# Recognizing a helical surface of Alba with a nanobody

A site that mixes exposed hydrocarbon with charged groups poses a double problem: a binder must shield the nonpolar side chains from water while leaving each charge either solvated or paired. The archaeal DNA/RNA-binding protein Alba presents such a site, mostly on helices. All structures and binding outcomes here are computed predictions, and none comes from an experiment.

Target sequence: MEQPTIEPISQKERAIPQAAQPKPAAGPAPAAMKDKKPESPRQDDNVVYIGKKDVMGYVLAVVTNFNRGSTEVVIKARGQLISRAVDVEEIVKRRFLPNVKIKGIRVMTEDLQNRTGQQSNVSAIEIILSK

Starting nanobody: QVQLQESGGGLVQAGGSLRLSCAASGSVSKNNMMGWYRQAPGKQREFVAISYKGKIIQAGSVKGRFTISRDNAKNTVYLQMNSLEPEDTAVYYCNVFKKMPFYWGQGTQVTVSA

This is the structural model for those sequences.
């Protein structure tokens, strides 16, 4: 049995360079968004916030959102976690859901303030995936 | 760094069953995804089922017919395939994800005759 021909995942083709300066985001967790009223569909139900856990956990969160019927999923990440957002989306597209496409990518600066009033600026990304 | 050995493929009539096994050796833990992909003639390799930290995800085309299970003590993943159809004919590959790159086995042929 010969090794099958596998389409390579080229590491040189990663498109998004990592910013070197942002402080680790201990920042606003998705949990702050859970205080809302318990009624209408929430836009955040199709949002996956990238954290420091294993990449596969975030990949499966995206896949599960699509499997439940979402037509779009938005991947959000800050600072050092931006490269993980790119890893998550490429794994979803190449290994799980090849019909999913990047609809758009937004990059921005977020101004964060900690509980002592100390401000920081952090780079952030939003990657919009759609069927 | 990771070696994968699939077994259990073969020829089976439509409606039949097969059980695939994949033993992993090397640096694999219960926190790594293990799973199955398949490649039919002339098609790209496609996702079948994975197991990750007790969670199971299956492709829609095999849901209800295929069941993945995992023995972490043996670093072995299984694919129980029931109600097989000719469209399930493919080479089935075991897969482990740790980081990039993915680790693949050599594949085991499953042929489902009408």
């Amino acid at each position: 049995m010969e090794q099958p021909t596998i389409e390579p995942i080229s590491q040189k083709e990663r498109a998004i360079p990592q910013a070197a300066q942002p402080k680790p985001a201990a920042g606003p967790a998705p949990a702050a968004m859970k205080d809302k009223k318990p009624e209408s569909p929430r836009q955040d139900d199709n949002v996956v916030y990238i954290g420091k856990k294993d990449v596969m956990g975030y990949v499966l969160a995206v896949v599960t959102n699509f499997n439940r019927g979402s037509t779009e999923v938005v991947i959000k990440a800050r600072g050092q976690l931006i490269s993980r957002a790119v890893d998550v989306e490429e794994i979803v597209k190449r290994r799980f859901l090849p019909n999913v496409k990047i609809k758009g990518i937004r990059v921005m600066t977020e101004d964060l303030q900690n509980r002592t009033g100390q401000q920081s600026n952090v780079s952030a990304i939003e990657i919009i995936l759609s069927k | 760094q990771v070696q994968l050995q699939e077994s259990g493929g073969g020829l089976v009539q439509a409606g039949g069953s097969l059980r695939l096994s994949c033993a992993a050796s090397g640096s694999v833990s219960k926190n790594n995804m293990m799973g199955w992909y398949r490649q039919a003639p002339g098609k790209q390799r496609e996702f079948v089922a994975i197991s990750y930290k007790g969670k199971i995800i299956q492709a829609g085309s095999v849901k209800g017919r295929f069941t993945i299970s995992r023995d972490n003590a043996k670093n072995t993943v299984y694919l129980q395939m029931n109600s097989l159809e000719p469209e399930d004919t493919a080479v089935y590959y075991c897969n482990v994800f740790k980081k990039m790159p993915f680790y693949w086995g050599q594949g085991t042929q499953v042929t489902v005759s009408a």

Numbering runs sequentially along each chain and follows no antibody scheme. Alba's nonpolar Met56, Leu60, Ile91 and Phe96 lie alongside its charged Asp54, Asp87 and Arg95. Every mutation is made in the nanobody, and each mutant is built on and compared with the baseline, the best design so far.

## 1. Lysine 53 to threonine, phenylalanine 97 to aspartate

This pair is predicted to impair binding severely, and the starting design remains the baseline. There, Lys53 in CDR2 forms a salt bridge with Alba's Asp54, while Phe97 in CDR3 rests against Alba's Met56 and Ile91. The mutant cannot be placed reliably. Losing the ion pair or forcing a carboxylate against hydrocarbon could each be responsible.

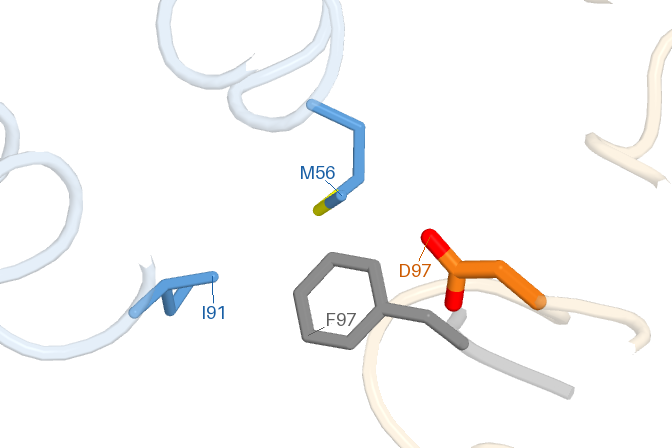
Phenylalanine 97 (gray) to aspartate (orange), with target residues Met56 and Ile91 in blue. Only one of the repeated predictions is pictured each time, with dashes for its possible hydrogen bonds; the text follows the consensus of the predictions, so the two can differ.

## 2. Methionine 33 to alanine, tyrosine 52 to phenylalanine, glutamine 58 to tyrosine

These mutations are expected to enhance affinity, and all three are carried forward. Ala33 still meets Alba's Met56. Phe52 gives up a hydrogen bond to target Asp54 but lies against it and still covers Met56, Gly57 and Leu60. Tyr58 grazes Alba's Asn67, whereas glutamine had no lasting partner. The nanobody shifts, and its Phe102 also reaches Met56. A closer nonpolar fit is plausible, though no single mutation can be credited.

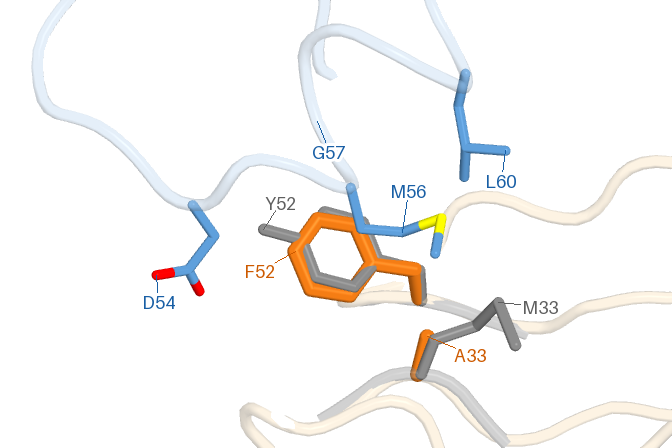
Tyrosine 52 to phenylalanine and methionine 33 to alanine near Alba's Asp54, Met56, Gly57 and Leu60, with the old binder overlaid on the new pose.

## 3. Serine 29 to threonine, lysine 99 to aspartate

The pair is predicted to be helpful and enters the baseline. Neither position holds a stable contact with Alba before or after, so direct contacts do not explain the gain.

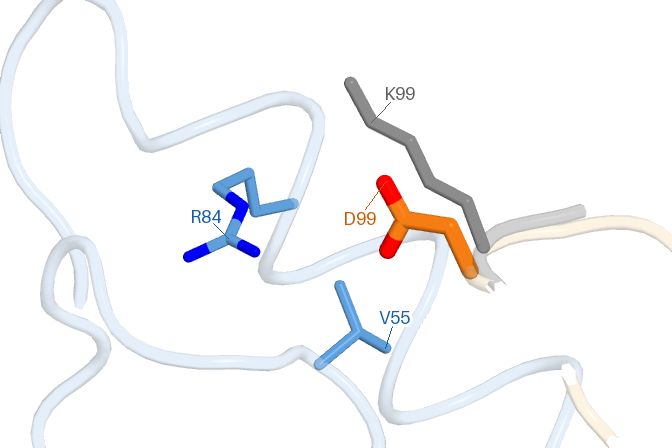
Lysine 99 to aspartate, with Alba's Val55 and Arg84.

## 4. Isoleucine 57 to arginine

Arginine here is expected to reduce affinity, so isoleucine stays. Ile57 nestles against Alba's Leu60 and Val63, and arginine trades those contacts for a hydrogen bond to target Thr64. That bond, made in competition with water, probably fails to repay the lost hydrophobic burial.

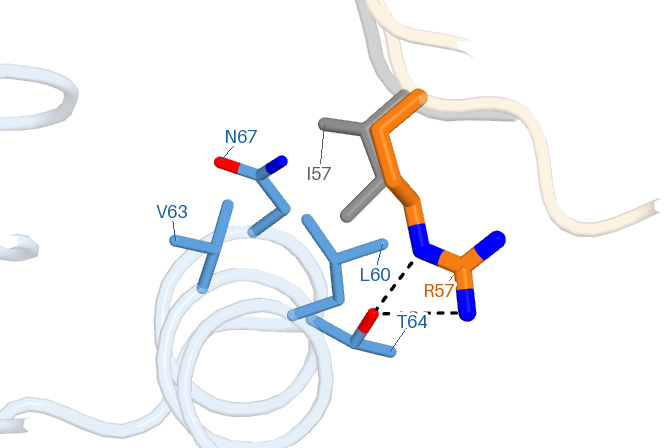
Isoleucine 57 to arginine, beside Alba's Leu60, Val63, Thr64 and Asn67.

## 5. Aspartate 99 to phenylalanine

This mutation is predicted to be harmful and is dropped. Phenylalanine reaches Alba's Val55, whereas aspartate has no persistent partner. The added contact does not account for the loss, but it shows that touching more of the target need not help.

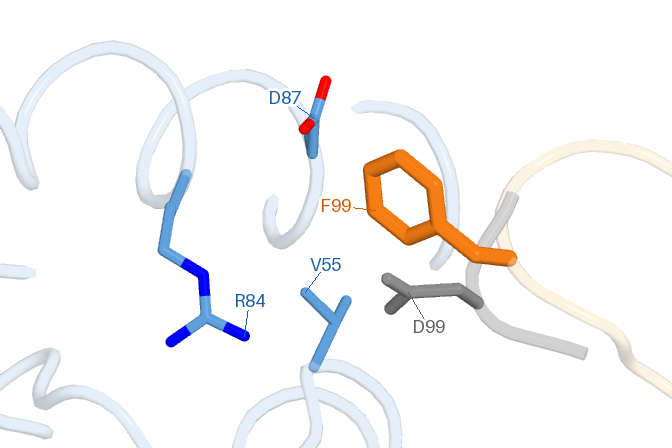
Aspartate 99 to phenylalanine, with Alba's Val55, Arg84 and Asp87.

## 6. Asparagine 31 to isoleucine, alanine 33 to tryptophan, aspartate 99 to glutamate

Together these are expected to reduce affinity sharply, and none is kept. In the baseline, Asn31 brushes Alba's Asp54, Ala33 lightly meets its Met56, and Asp99 has no steady partner. No dependable binding mode emerges for the mutant. Tryptophan may be too large for the space beside Met56, although the other mutations could contribute.

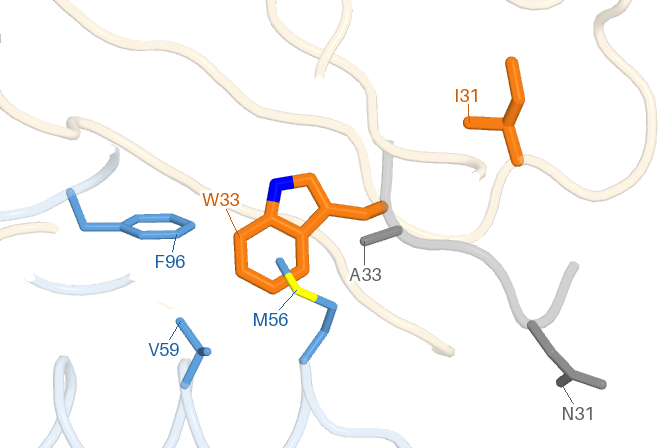
Alanine 33 to tryptophan and asparagine 31 to isoleucine, with Alba's Met56, Val59 and Phe96.

## 7. Phenylalanine 52 to tyrosine, aspartate 99 to lysine

Restoring these two starting residues is predicted to impair binding, and the baseline holds. Tyr52 regains its hydrogen bond to Alba's Asp54 as the nanobody repositions, while Lys99 finds no lasting contact. Either mutation may carry the cost, and the recovered bond is not enough to offset it.

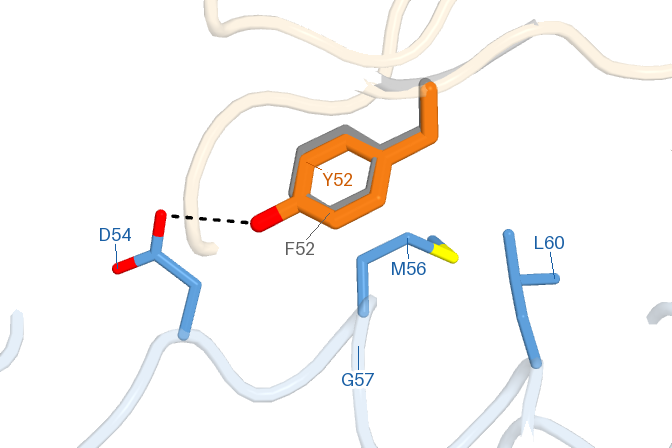
Phenylalanine 52 to tyrosine near Alba's Asp54, Met56, Gly57 and Leu60, with the old binder overlaid on the new pose.

## 8. Phenylalanine 52 to proline

Proline is predicted to be very harmful and is discarded. The Phe52 ring spans Alba's Asp54, Met56, Gly57 and Leu60, and the mutant has no convincing docked arrangement. Proline presumably cannot cover that surface, and its constrained backbone may also distort CDR2.

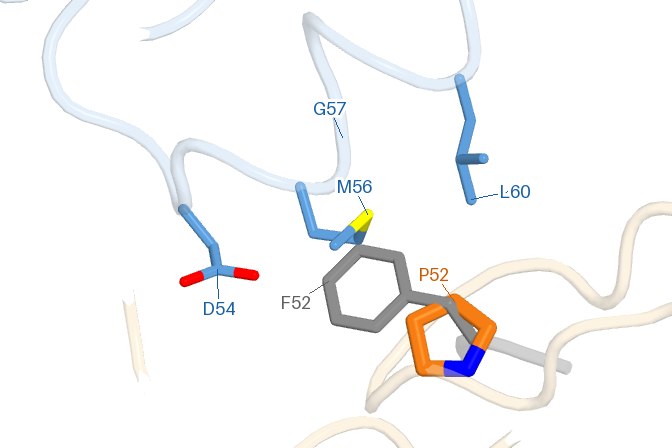
Phenylalanine 52 to proline, with Alba's Asp54, Met56, Gly57 and Leu60.

## 9. Lysine 53 to histidine, tyrosine 58 to histidine, phenylalanine 97 to glutamine

A large drop in affinity is expected, leaving the baseline unchanged. The original residues supply, respectively, the salt bridge to Alba's Asp54, a glancing contact with its Asn67, and cover for its Met56 and Ile91. The mutant's placement is uncertain. Histidine is mostly neutral and glutamine is polar, so the likely causes echo mutant 1 and again cannot be separated.

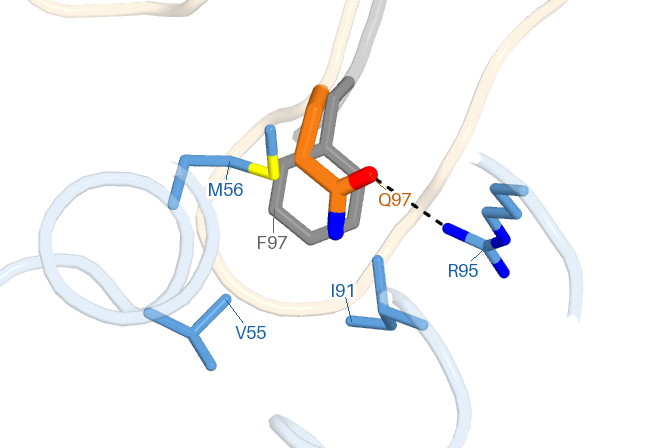
Phenylalanine 97 to glutamine, with Alba's Val55, Met56, Ile91 and Arg95.

## 10. Lysine 55 to arginine, tyrosine 58 to phenylalanine

These mutations are predicted to be harmless but offer no gain, and are not adopted. Lys55 skims Alba's Gly57 and Leu60, and arginine extends that light touch to Ala61 and Thr64. Either ring at position 58 only grazes target Asn67. Conservative changes at such marginal contacts appear to matter little.

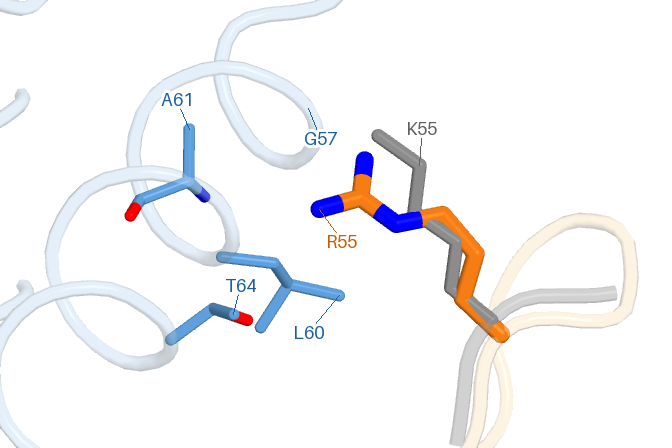
Lysine 55 to arginine, with Alba's Gly57, Leu60, Ala61 and Thr64.

## 11. Alanine 33 to proline, isoleucine 57 to valine, phenylalanine 97 to asparagine

The combination is predicted to impair binding greatly and is set aside. All three baseline residues face nonpolar parts of Alba: Ala33 brushes Met56, Ile57 meets Leu60 and Val63, and Phe97 covers Met56 and Ile91. The mutant yields no trustworthy complex. A polar residue at 97 is again suspect, but proline may strain the backbone and valine has less reach.

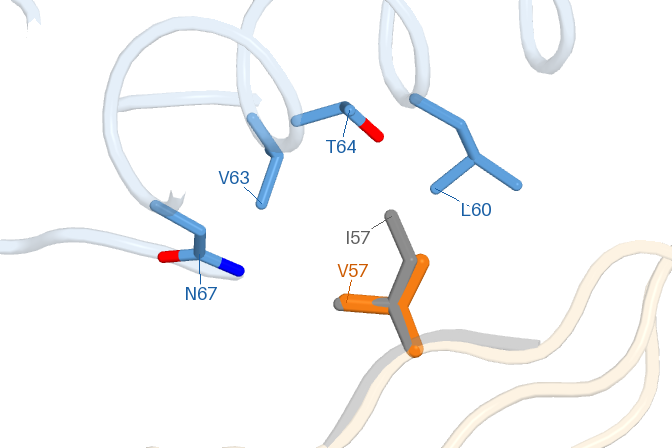
Isoleucine 57 to valine near Alba's Leu60, Val63, Thr64 and Asn67, with the mutant overlaid on the baseline pose.

## 12. Isoleucine 50 to tryptophan

Tryptophan is expected to reduce affinity markedly, so Ile50 remains. Both side chains contact Alba's Met56, Leu60 and Phe96, but the mutant sits differently, bringing its Ile57 against Phe96. The bulky indole probably pushes the surfaces out of their better fit.

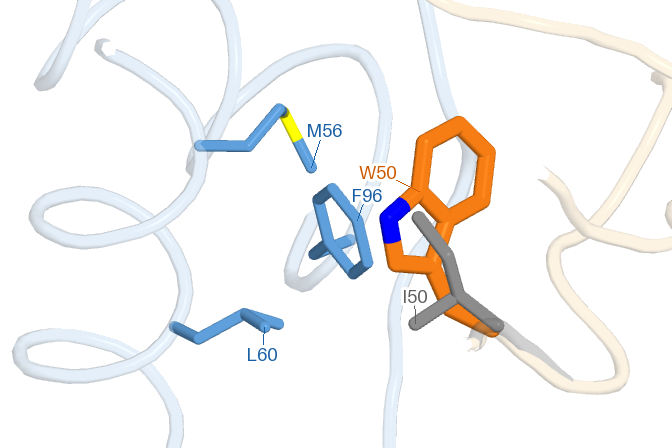
Isoleucine 50 to tryptophan near Alba's Met56, Leu60 and Phe96, with the old binder overlaid on the new pose.

## 13. Phenylalanine 102 to asparagine

This single mutation is predicted to be highly harmful and is rejected. Phe102 lies against Alba's Met56, Ile91 and Arg95, while asparagine keeps only a faint contact with Arg95. A short amide seems unable to replace a ring that suits both hydrocarbon and the flank of an arginine.

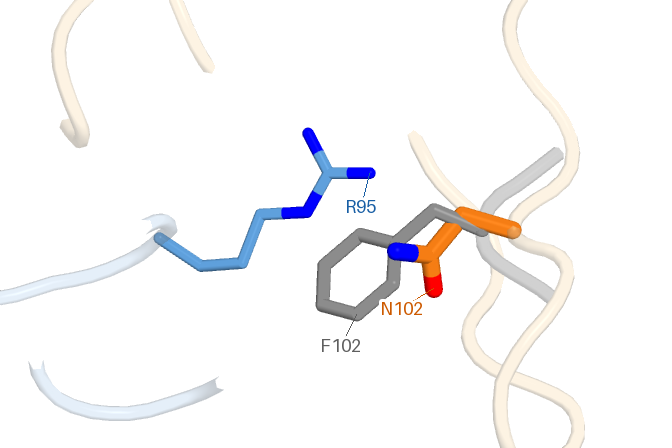
Phenylalanine 102 to asparagine near Alba's Arg95, with the old binder overlaid on the new pose.

## 14. Tyrosine 58 to arginine, methionine 100 to isoleucine, phenylalanine 102 to leucine

Binding is predicted to be strongly impaired, and the baseline stands. Arg58, like tyrosine, just reaches Alba's Asn67. Ile100 keeps target Asp87 but loses Ile91, and Leu102 keeps target Arg95 but loses Met56 and Ile91. Both CDR3 replacements are hydrophobic, which suggests that size and shape also count, though the three effects are not separated.

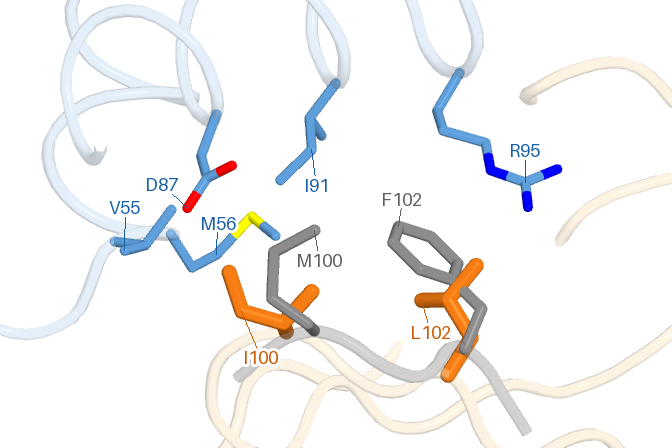
Phenylalanine 102 to leucine and methionine 100 to isoleucine, with Alba's Val55, Met56, Asp87, Ile91 and Arg95.

## 15. Proline 101 to threonine

Threonine is predicted to improve binding and joins the baseline. Neither residue engages Alba steadily, but neighbouring Met100 moves from target Ile91 to Val55. Releasing proline's backbone constraint may let CDR3 settle more favorably.

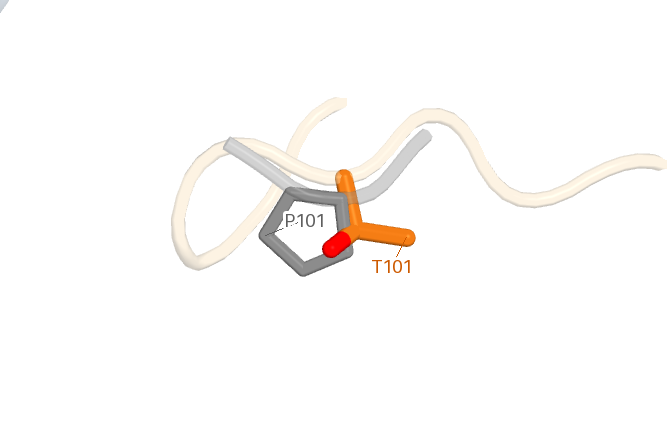
Proline 101 to threonine, with no target residue near enough to be drawn.

## 16. Phenylalanine 52 to leucine, lysine 55 to phenylalanine

This pair is expected to reduce affinity and is not retained. Leu52 holds Alba's Met56 and Leu60 but loses Asp54 and Gly57. Lys55 now rests on target Leu60 in the baseline, whereas Phe55 finds no stable partner. The nanobody's Ile50 also loses Met56, and its Lys53 loses the salt bridge to Asp54, suggesting a broader loosening of CDR2.

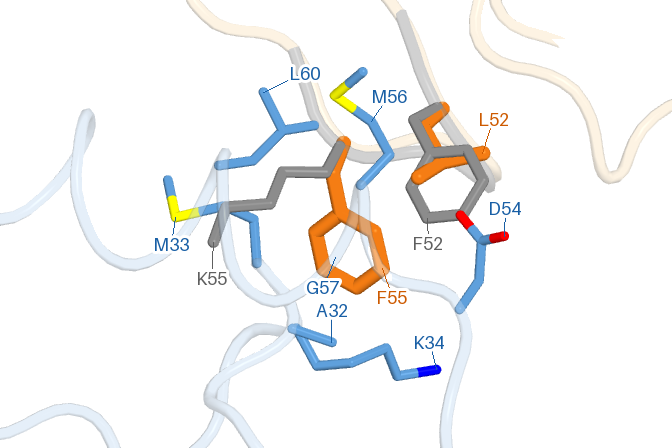
Phenylalanine 52 to leucine and lysine 55 to phenylalanine, with target residues including Asp54, Met56, Gly57 and Leu60 and the old binder overlaid on the new pose.

## What Alba asks of a binder

The best design overall is mutant 15, predicted to bind far better than the start. It carries Ala33, Phe52 and Tyr58 from mutant 2, Thr29 and Asp99 from mutant 3, and Thr101.

Final sequence: QVQLQESGGGLVQAGGSLRLSCAASGSVTKNNAMGWYRQAPGKQREFVAISFKGKIIYAGSVKGRFTISRDNAKNTVYLQMNSLEPEDTAVYYCNVFKDMTFYWGQGTQVTVSA

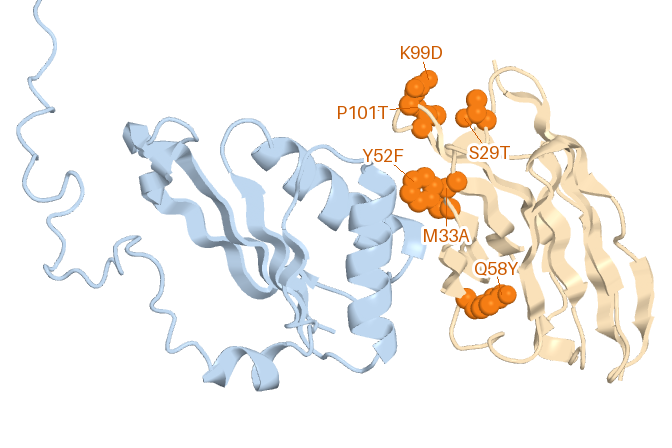
The final complex, with Alba pale blue, the nanobody pale orange and side chains that differ from the start as orange spheres.

The predictions favor closely fitted nonpolar cover for Alba's Met56, Leu60 and Ile91. In the confidently modelled final interface, the nanobody supplies it with phenylalanines at 52, 97 and 102, isoleucines at 50 and 57, and a small alanine at 33. Around these, Lys53 pairs with target Asp54, and Met100 lies against target Val55 and Asp87. Framework residues Tyr37 and Phe47, never varied, engage Alba's Arg95 and Phe96, respectively.

The predictions disfavor polar replacements for the CDR3 phenylalanines, a bulky ring at 50, proline at 52, arginine at 57 and phenylalanine at 99. They tolerate conservative changes at 55 and 58. Once the central side chains fit, they also favor exploring loop positions that make no steady contact, such as 101.